Side-chain changes in a minibinder against a bacterial amidase

The target is N-acetylmuramoyl-L-alanine amidase from Eubacteriales, possibly a single domain of it.

Target sequence: MQIINTDLRFRHGFTTRKSTKRIILHHSATEKNSVEEIHNFHKNNNGWNGIGYHFYVRKDGKIYRGRPENAVGAHAGNHNHDTIGICFEGNFELETMPKKQIIAGNELVNMLKKKYNISKVLAHKDVNATAYPGKNFPFGAIAMTFNIAETKEILRKVLADNANNPDLDYNRDSKVDVRDAKLILDIVDKNT

Starting binder: MSGLRFIEIDKEEFEELINNTKLLVEPRPGDNLAIYYIKDKKTDEEFFALKSEDGKYYKIILE

Here is the predicted structure of the unmutated complex.
Amino acid sequence: MQIINTDLRFRHGFTTRKSTKRIILHHSATEKNSVEEIHNFHKNNNGWNGIGYHFYVRKDGKIYRGRPENAVGAHAGNHNHDTIGICFEGNFELETMPKKQIIAGNELVNMLKKKYNISKVLAHKDVNATAYPGKNFPFGAIAMTFNIAETKEILRKVLADNANNPDLDYNRDSKVDVRDAKLILDIVDKNT
Amino acid sequence: MSGLRFIEIDKEEFEELINNTKLLVEPRPGDNLAIYYIKDKKTDEEFFALKSEDGKYYKIILE
Repeated sequence: MQIINTDLRFRHGFTTRKSTKRIILHHSATEKNSVEEIHNFHKNNNGWNGIGYHFYVRKDGKIYRGRPENAVGAHAGNHNHDTIGICFEGNFELETMPKKQIIAGNELVNMLKKKYNISKVLAHKDVNATAYPGKNFPFGAIAMTFNIAETKEILRKVLADNANNPDLDYNRDSKVDVRDAKLILDIVDKNT
Repeated sequence: MSGLRFIEIDKEEFEELINNTKLLVEPRPGDNLAIYYIKDKKTDEEFFALKSEDGKYYKIILE
């Protein structure tokens, strides 16, 4: 897993986070933006220090550092004090997430879960009144840790005639089919 | 030490696997991607067989 350091200039210093207990997942709500464009939007339009997210995952699977990892973020009102914010390039009310982006997101989430002993991964809409990160956001595929036994069972369920169970639509393309099974295999293959 | 292994096989071996093994779960129609869940009738060994989008075939072992 490669994490790209950025040369972003913030207006001020940072408050160090006293604890890291949760991960919160977001989308950019735009089809295409660089980390610099997000940073400049937060600075210039919102008047913030700079980018509020700690990490930004683009559609090609590249992961960019945003706000310093140990800093208090600016990504979820009243929930910044003990969280890491991860933003995903895209508007997932309107589009689906590319496989490379899903796999990169899962890899990053699992690294952070281990680093900080985190059990809670949340969507932005779970903590604030928003539709973000959108109805097509593949939360299950990104947030979960898959062991071999669970993987076997998930594959069996996805490959069975359960086409109407939305919990098995891991790539959030409104279908439960072989592509969900292949996504899980590719995630597990990347992590072993 | 858990592992996932993809073992490349040819088309003939793939077809023998899906024809001669008890199928626990019916495959879904797909474009050029297919995955079969297979349970060997004699050994109770469970594995998957994959026809990949690139036209290659695999036996998949999770253990």

All structures and effects on binding here are computed, not measured, and reflect how a structure prediction model judges the interface.

The first design changes the starting binder with L33F and I60T, and predicted affinity is much lower. In the baseline, loop residue L33 rests on the target's V178, R179 and K182, while strand residue I60 meets the target's L185. The variant cannot be placed reliably, so neither the bulkier ring nor the small polar threonine can be blamed alone.

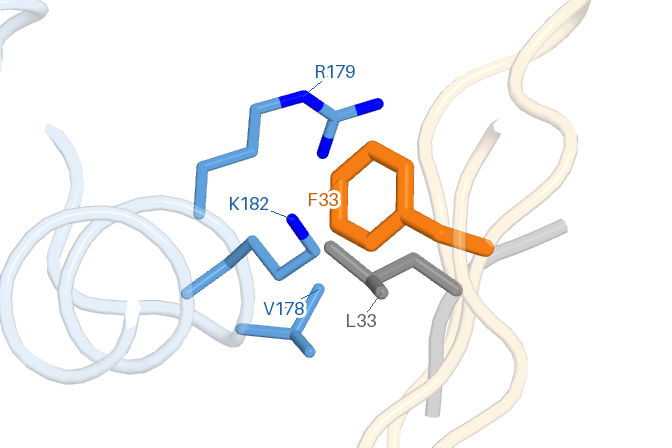
L33F near the target's V178, R179 and K182, with the old side chain gray, the new one orange and target residues blue. In every panel, a dashed line is a polar contact in that particular model; the text goes by what most predictions agree on, which may be fewer bonds.

With D31T and Y37N, predicted affinity is about the same, and the baseline stays. The binder's loop loses the salt bridge from D31 to the target's R179. On a binder strand, Y37 hydrogen-bonds to the target's R156, whereas asparagine only grazes R156 and L159. Neither original interaction seems essential.

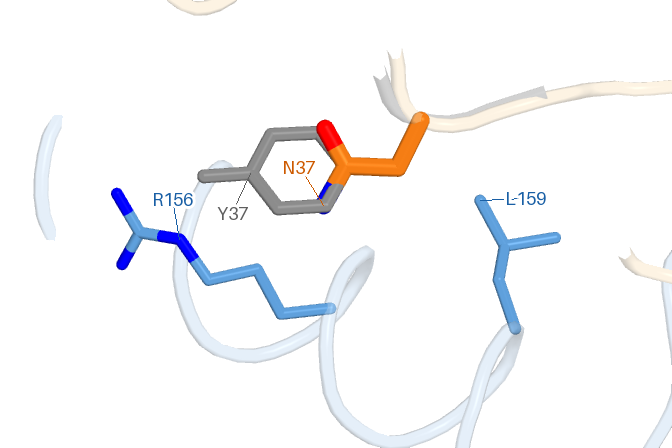
Y37N beside the target's R156 and L159.

I35F gives higher predicted affinity and becomes the baseline. Isoleucine on this binder strand touches the target's L159, V178, A181 and K182. Phenylalanine keeps those partners and also reaches L155 and L185, probably filling the largely hydrophobic space between the target's helices more completely. The gain comes despite some losses nearby, including binder I60's contact with L185.

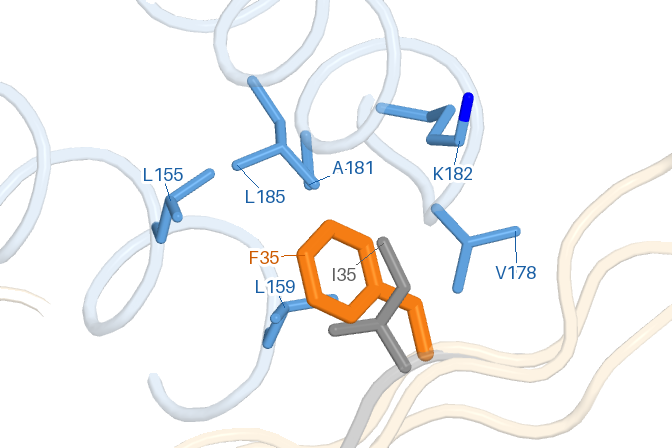
I35F among the target's L155, L159, V178, A181, K182 and L185.

Predicted affinity is lower with F48W, which is dropped. The binder's strand residue F48 lies against the target's K152, L155 and L159. Tryptophan loses L159, and binder R28 loses its salt bridge to the target's D177. The larger ring may fit less well and disturb its surroundings.

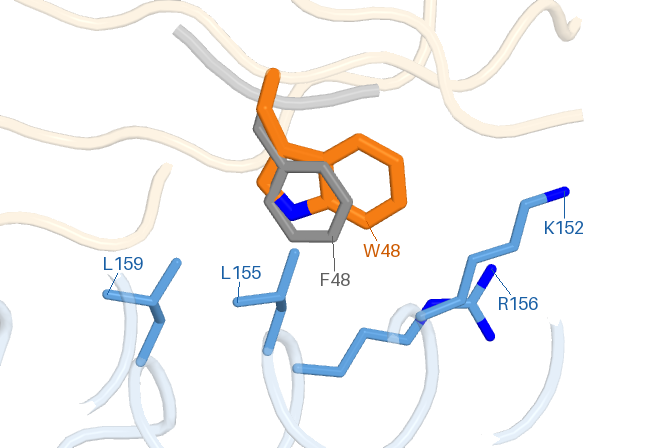
F48W with the target's K152, L155, R156 and L159.

Next comes E53R, for which predicted affinity is far lower. In the baseline, this binder loop glutamate forms salt bridges with the target's K99 and K182. Arginine would put a positive charge beside those lysines, a plausible reason why no dependable binding arrangement emerges. The baseline is kept.

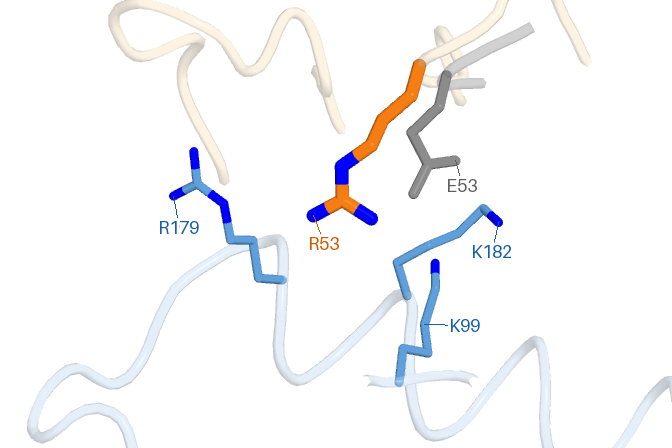
E53R laid onto the earlier design's pose, near the target's K99, R179 and K182.

F6L and L62E together make predicted affinity much lower and are discarded. Both sit on binder strands, with F6 against the target's L185 and D189, and L62 against I148, T151 and K152. A charge next to the hydrophobic I148 could be costly, but the variant's position is uncertain and the changes cannot be separated.

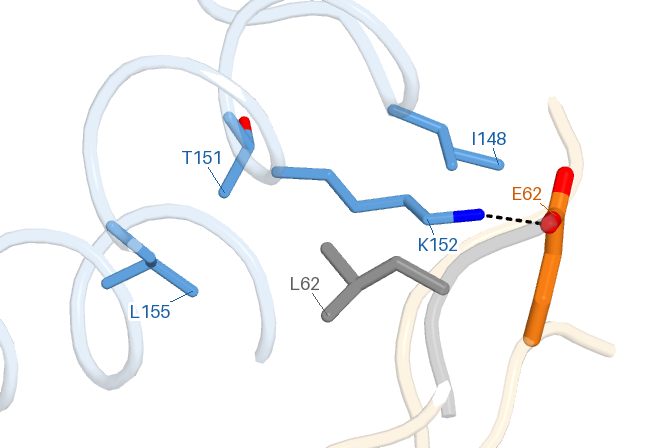
L62E near the target's I148, T151, K152 and L155.

Y37H leaves predicted affinity essentially unchanged and is not adopted. The binder's histidine leans on the target's R156, as tyrosine does in this baseline. Together with the earlier asparagine variant, this suggests that the position tolerates smaller polar side chains.

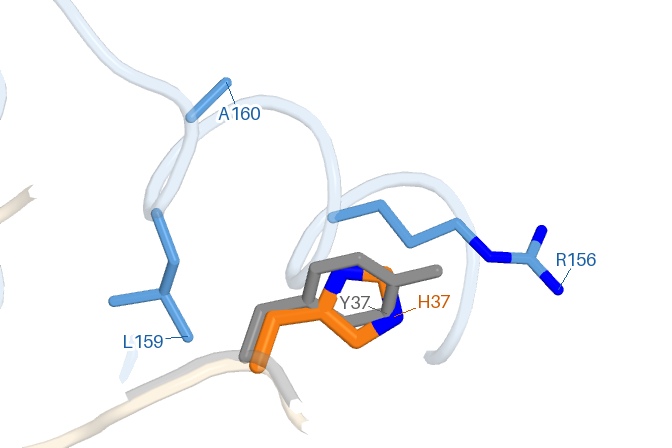
Y37H beside the target's R156, L159 and A160.

For N32D, predicted affinity is similar to that of the baseline, which stays. The binder's loop asparagine has no lasting contact, and aspartate just brushes the target's R179. Binder R28 trades its salt bridge with the target's D177 for hydrogen bonds to the backbone of A160 and V176. An acid merely near an arginine seems to add little.

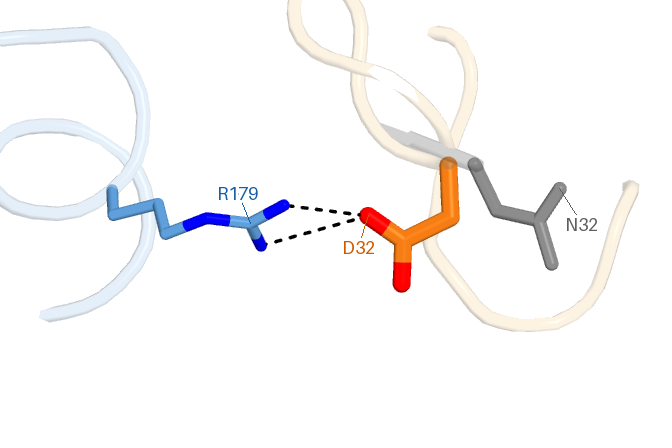
N32D near the target's R179.

The pair E46D and L62D yields far lower predicted affinity and is set aside. On a binder strand, E46 packs against the target's K152 and forms a salt bridge with it. Aspartate keeps the charge but shortens the reach, while L62D removes the hydrophobic side chain facing the target's I148. With no trustworthy model of the complex, either could be responsible.

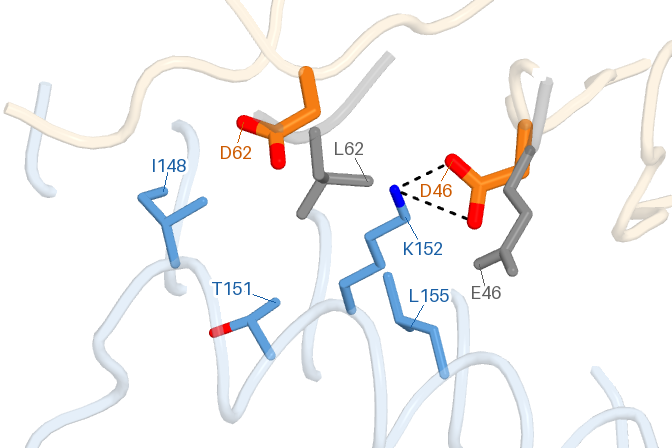
L62D and E46D near the target's I148, T151, K152 and L155.

Predicted affinity holds steady with L4M, so the baseline remains. Leucine on the binder's first strand touches the target's L185, V188 and D189. Methionine keeps V188 and D189, and binder I60 picks up L185. Either hydrophobic side chain appears adequate.

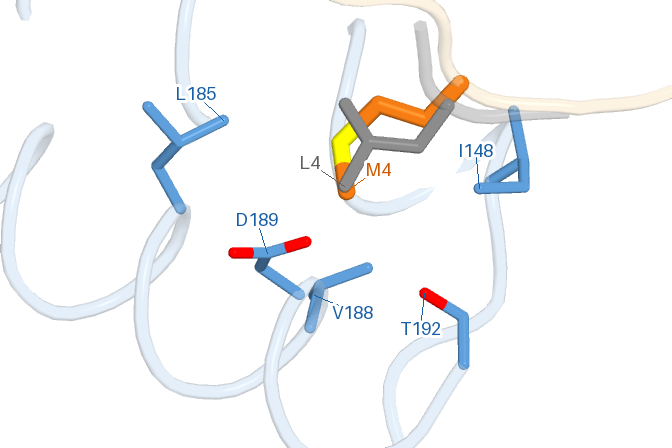
L4M near the target's L185, V188 and D189.

Combining E46V with E53Q, the next design has much lower predicted affinity and is not kept. It removes the binder acids that pair with the target's K152 and with K99 and K182, and its placement becomes unreliable. Lost charge pairing is a reasonable explanation, though the share of each change is unknown.

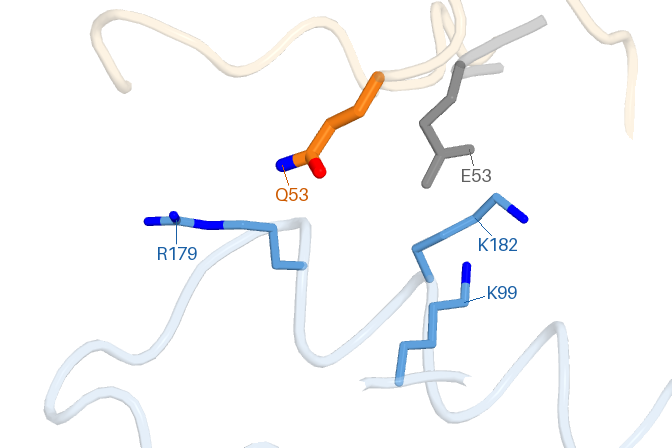
E53Q near the target's K99, R179 and K182.

R28K and L33I, both in a binder loop, lower predicted affinity and are left behind. Lysine still touches the target's D177 but lacks arginine's salt bridge to it. Isoleucine retains the target's V178 while losing R179 and K182. The loop is less engaged overall, but neither change is tested alone.

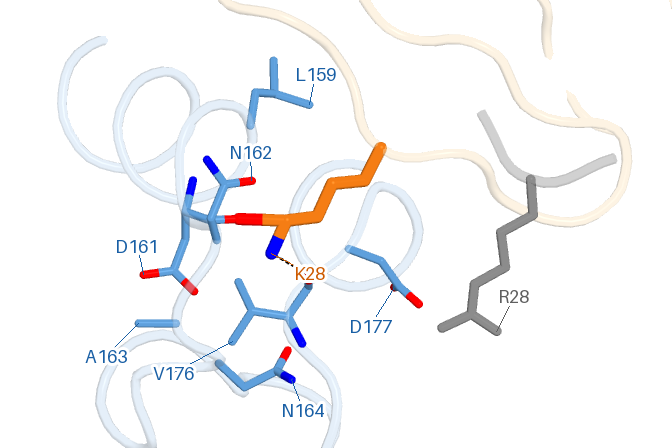
R28K near the target's D161, V176 and D177, with the old binder laid onto the new pose.

With F48S and E53W, predicted affinity is far lower, and the baseline stands. Serine strips away the binder ring covering the target's L155 and L159, while tryptophan replaces the acid facing K99 and K182. Either loss might explain why no convincing complex is found.

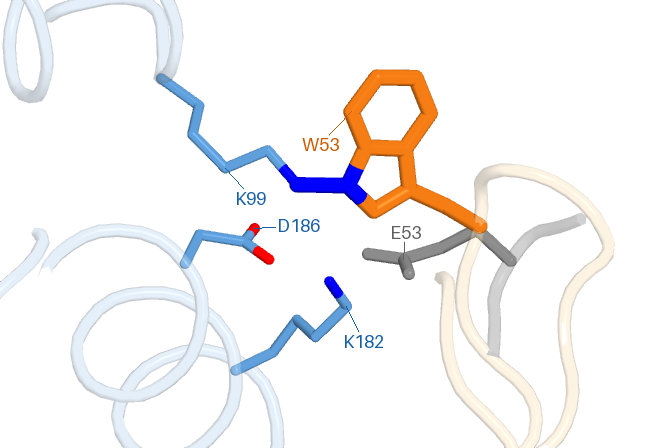
E53W near the target's K99, K182 and D186.

A design carrying L24Y and F35W comes out much lower in predicted affinity and is dropped. In the baseline, binder strand residue L24 touches the target's A160, and F35 nestles among L155, L159, V178 and their neighbors. Both replacements are larger, so crowding is possible, but the binder's placement is too uncertain to confirm it.

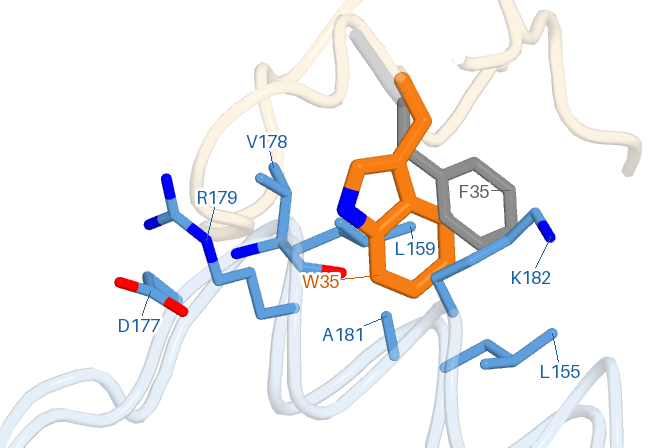
F35W laid onto the earlier design's pose, near the target's L155, L159, V178 and A181.

F6Q and L33P bring higher predicted affinity, and both enter the baseline. Like phenylalanine, the binder's glutamine packs on the target's L185 and D189, but it also hydrogen-bonds to K182, D186 and D189, which suits this charged stretch of helix. Proline gives up leucine's contacts with the target's V178, R179 and K182. The binder shifts, and its R28 leaves the salt bridge with the target's D177 to pack on L159 and hydrogen-bond to the backbone of D161 and V176. The gain could come from the glutamine, a reshaped loop or both.

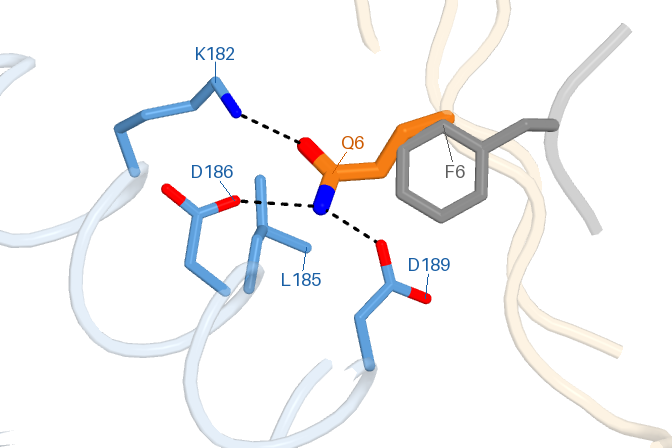
F6Q with the target's K182, L185, D186 and D189.

On this baseline, E46R makes predicted affinity far lower and is rejected. The binder's glutamate pairs with the target's K152, so arginine would turn attraction into repulsion, and no reliable complex is predicted. Because this change stands alone, it strengthens the suspicion that E46 also matters in the designs containing E46D and E46V.

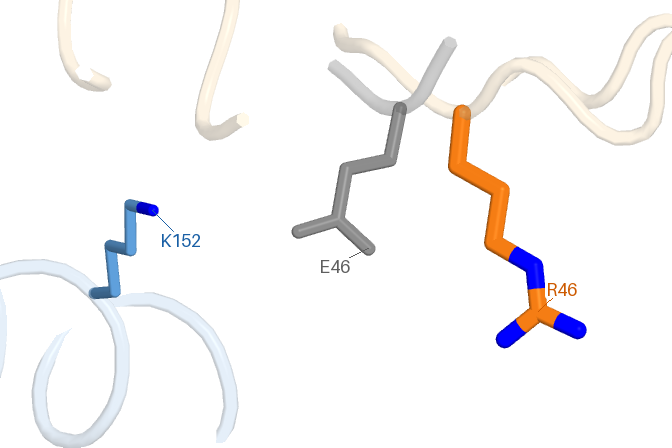
E46R beside the target's K152.

E53D makes no appreciable difference to predicted affinity and is not carried forward. Since the shift, this binder loop residue rests on the target's R179 instead of bridging K99 and K182. Aspartate keeps that contact and the negative charge, so side-chain length seems unimportant in this arrangement.

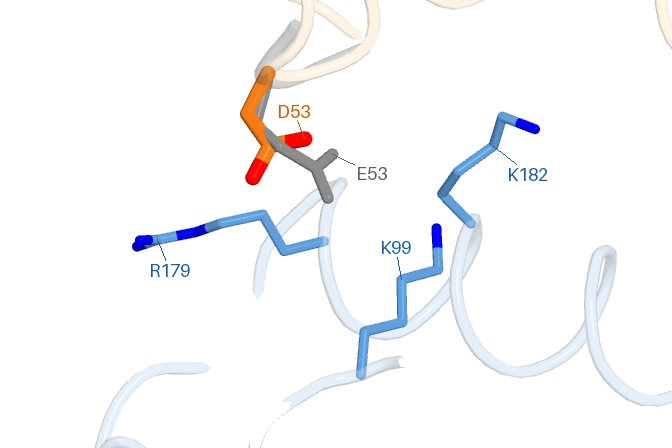
E53D near the target's K99, R179 and K182.

The best design carries F6Q, L33P and I35F. Its predicted affinity is much higher than the starting binder's, and its interface is modeled with confidence.

Final binder: MSGLRQIEIDKEEFEELINNTKLLVEPRPGDNPAFYYIKDKKTDEEFFALKSEDGKYYKIILE

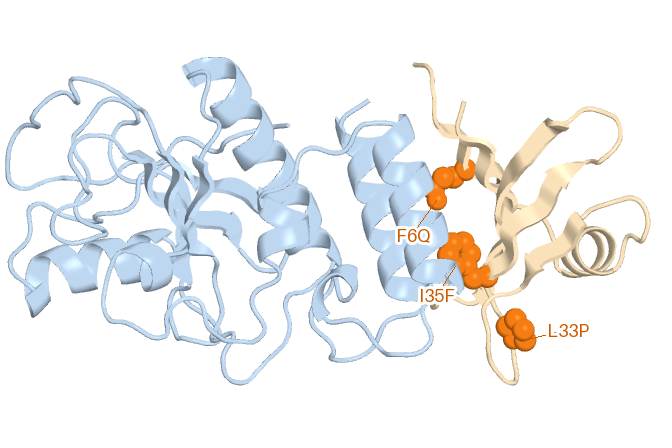
The final complex, with the target pale blue, the binder pale orange and the side chains that differ from the start as orange spheres.

The predictions favor a binder that covers the target's hydrophobic patch around L155, L159, V178 and A181 with phenylalanines at binder positions 35 and 48. Hydrophobic residues extend that cover, with binder L62 on the target's I148 and leucine or methionine at binder position 4 near V188. Tryptophan is disfavored at position 48 and, on weaker evidence from a paired change, at 35. Acids at 62 also appear only in paired designs, each with much lower predicted affinity.

Around that patch, the predictions favor matching the target's polar groups: glutamate at binder position 46 for K152, and either acid at 53 near the basic K99, R179 and K182. Arginine is best avoided at both positions. The favored design also has binder R28 reaching the target's backbone and binder Q6 hydrogen-bonding to K182, D186 and D189, with Q6 tested only alongside P33. Binder positions 31, 32 and 37 appear more forgiving of the polar replacements tried.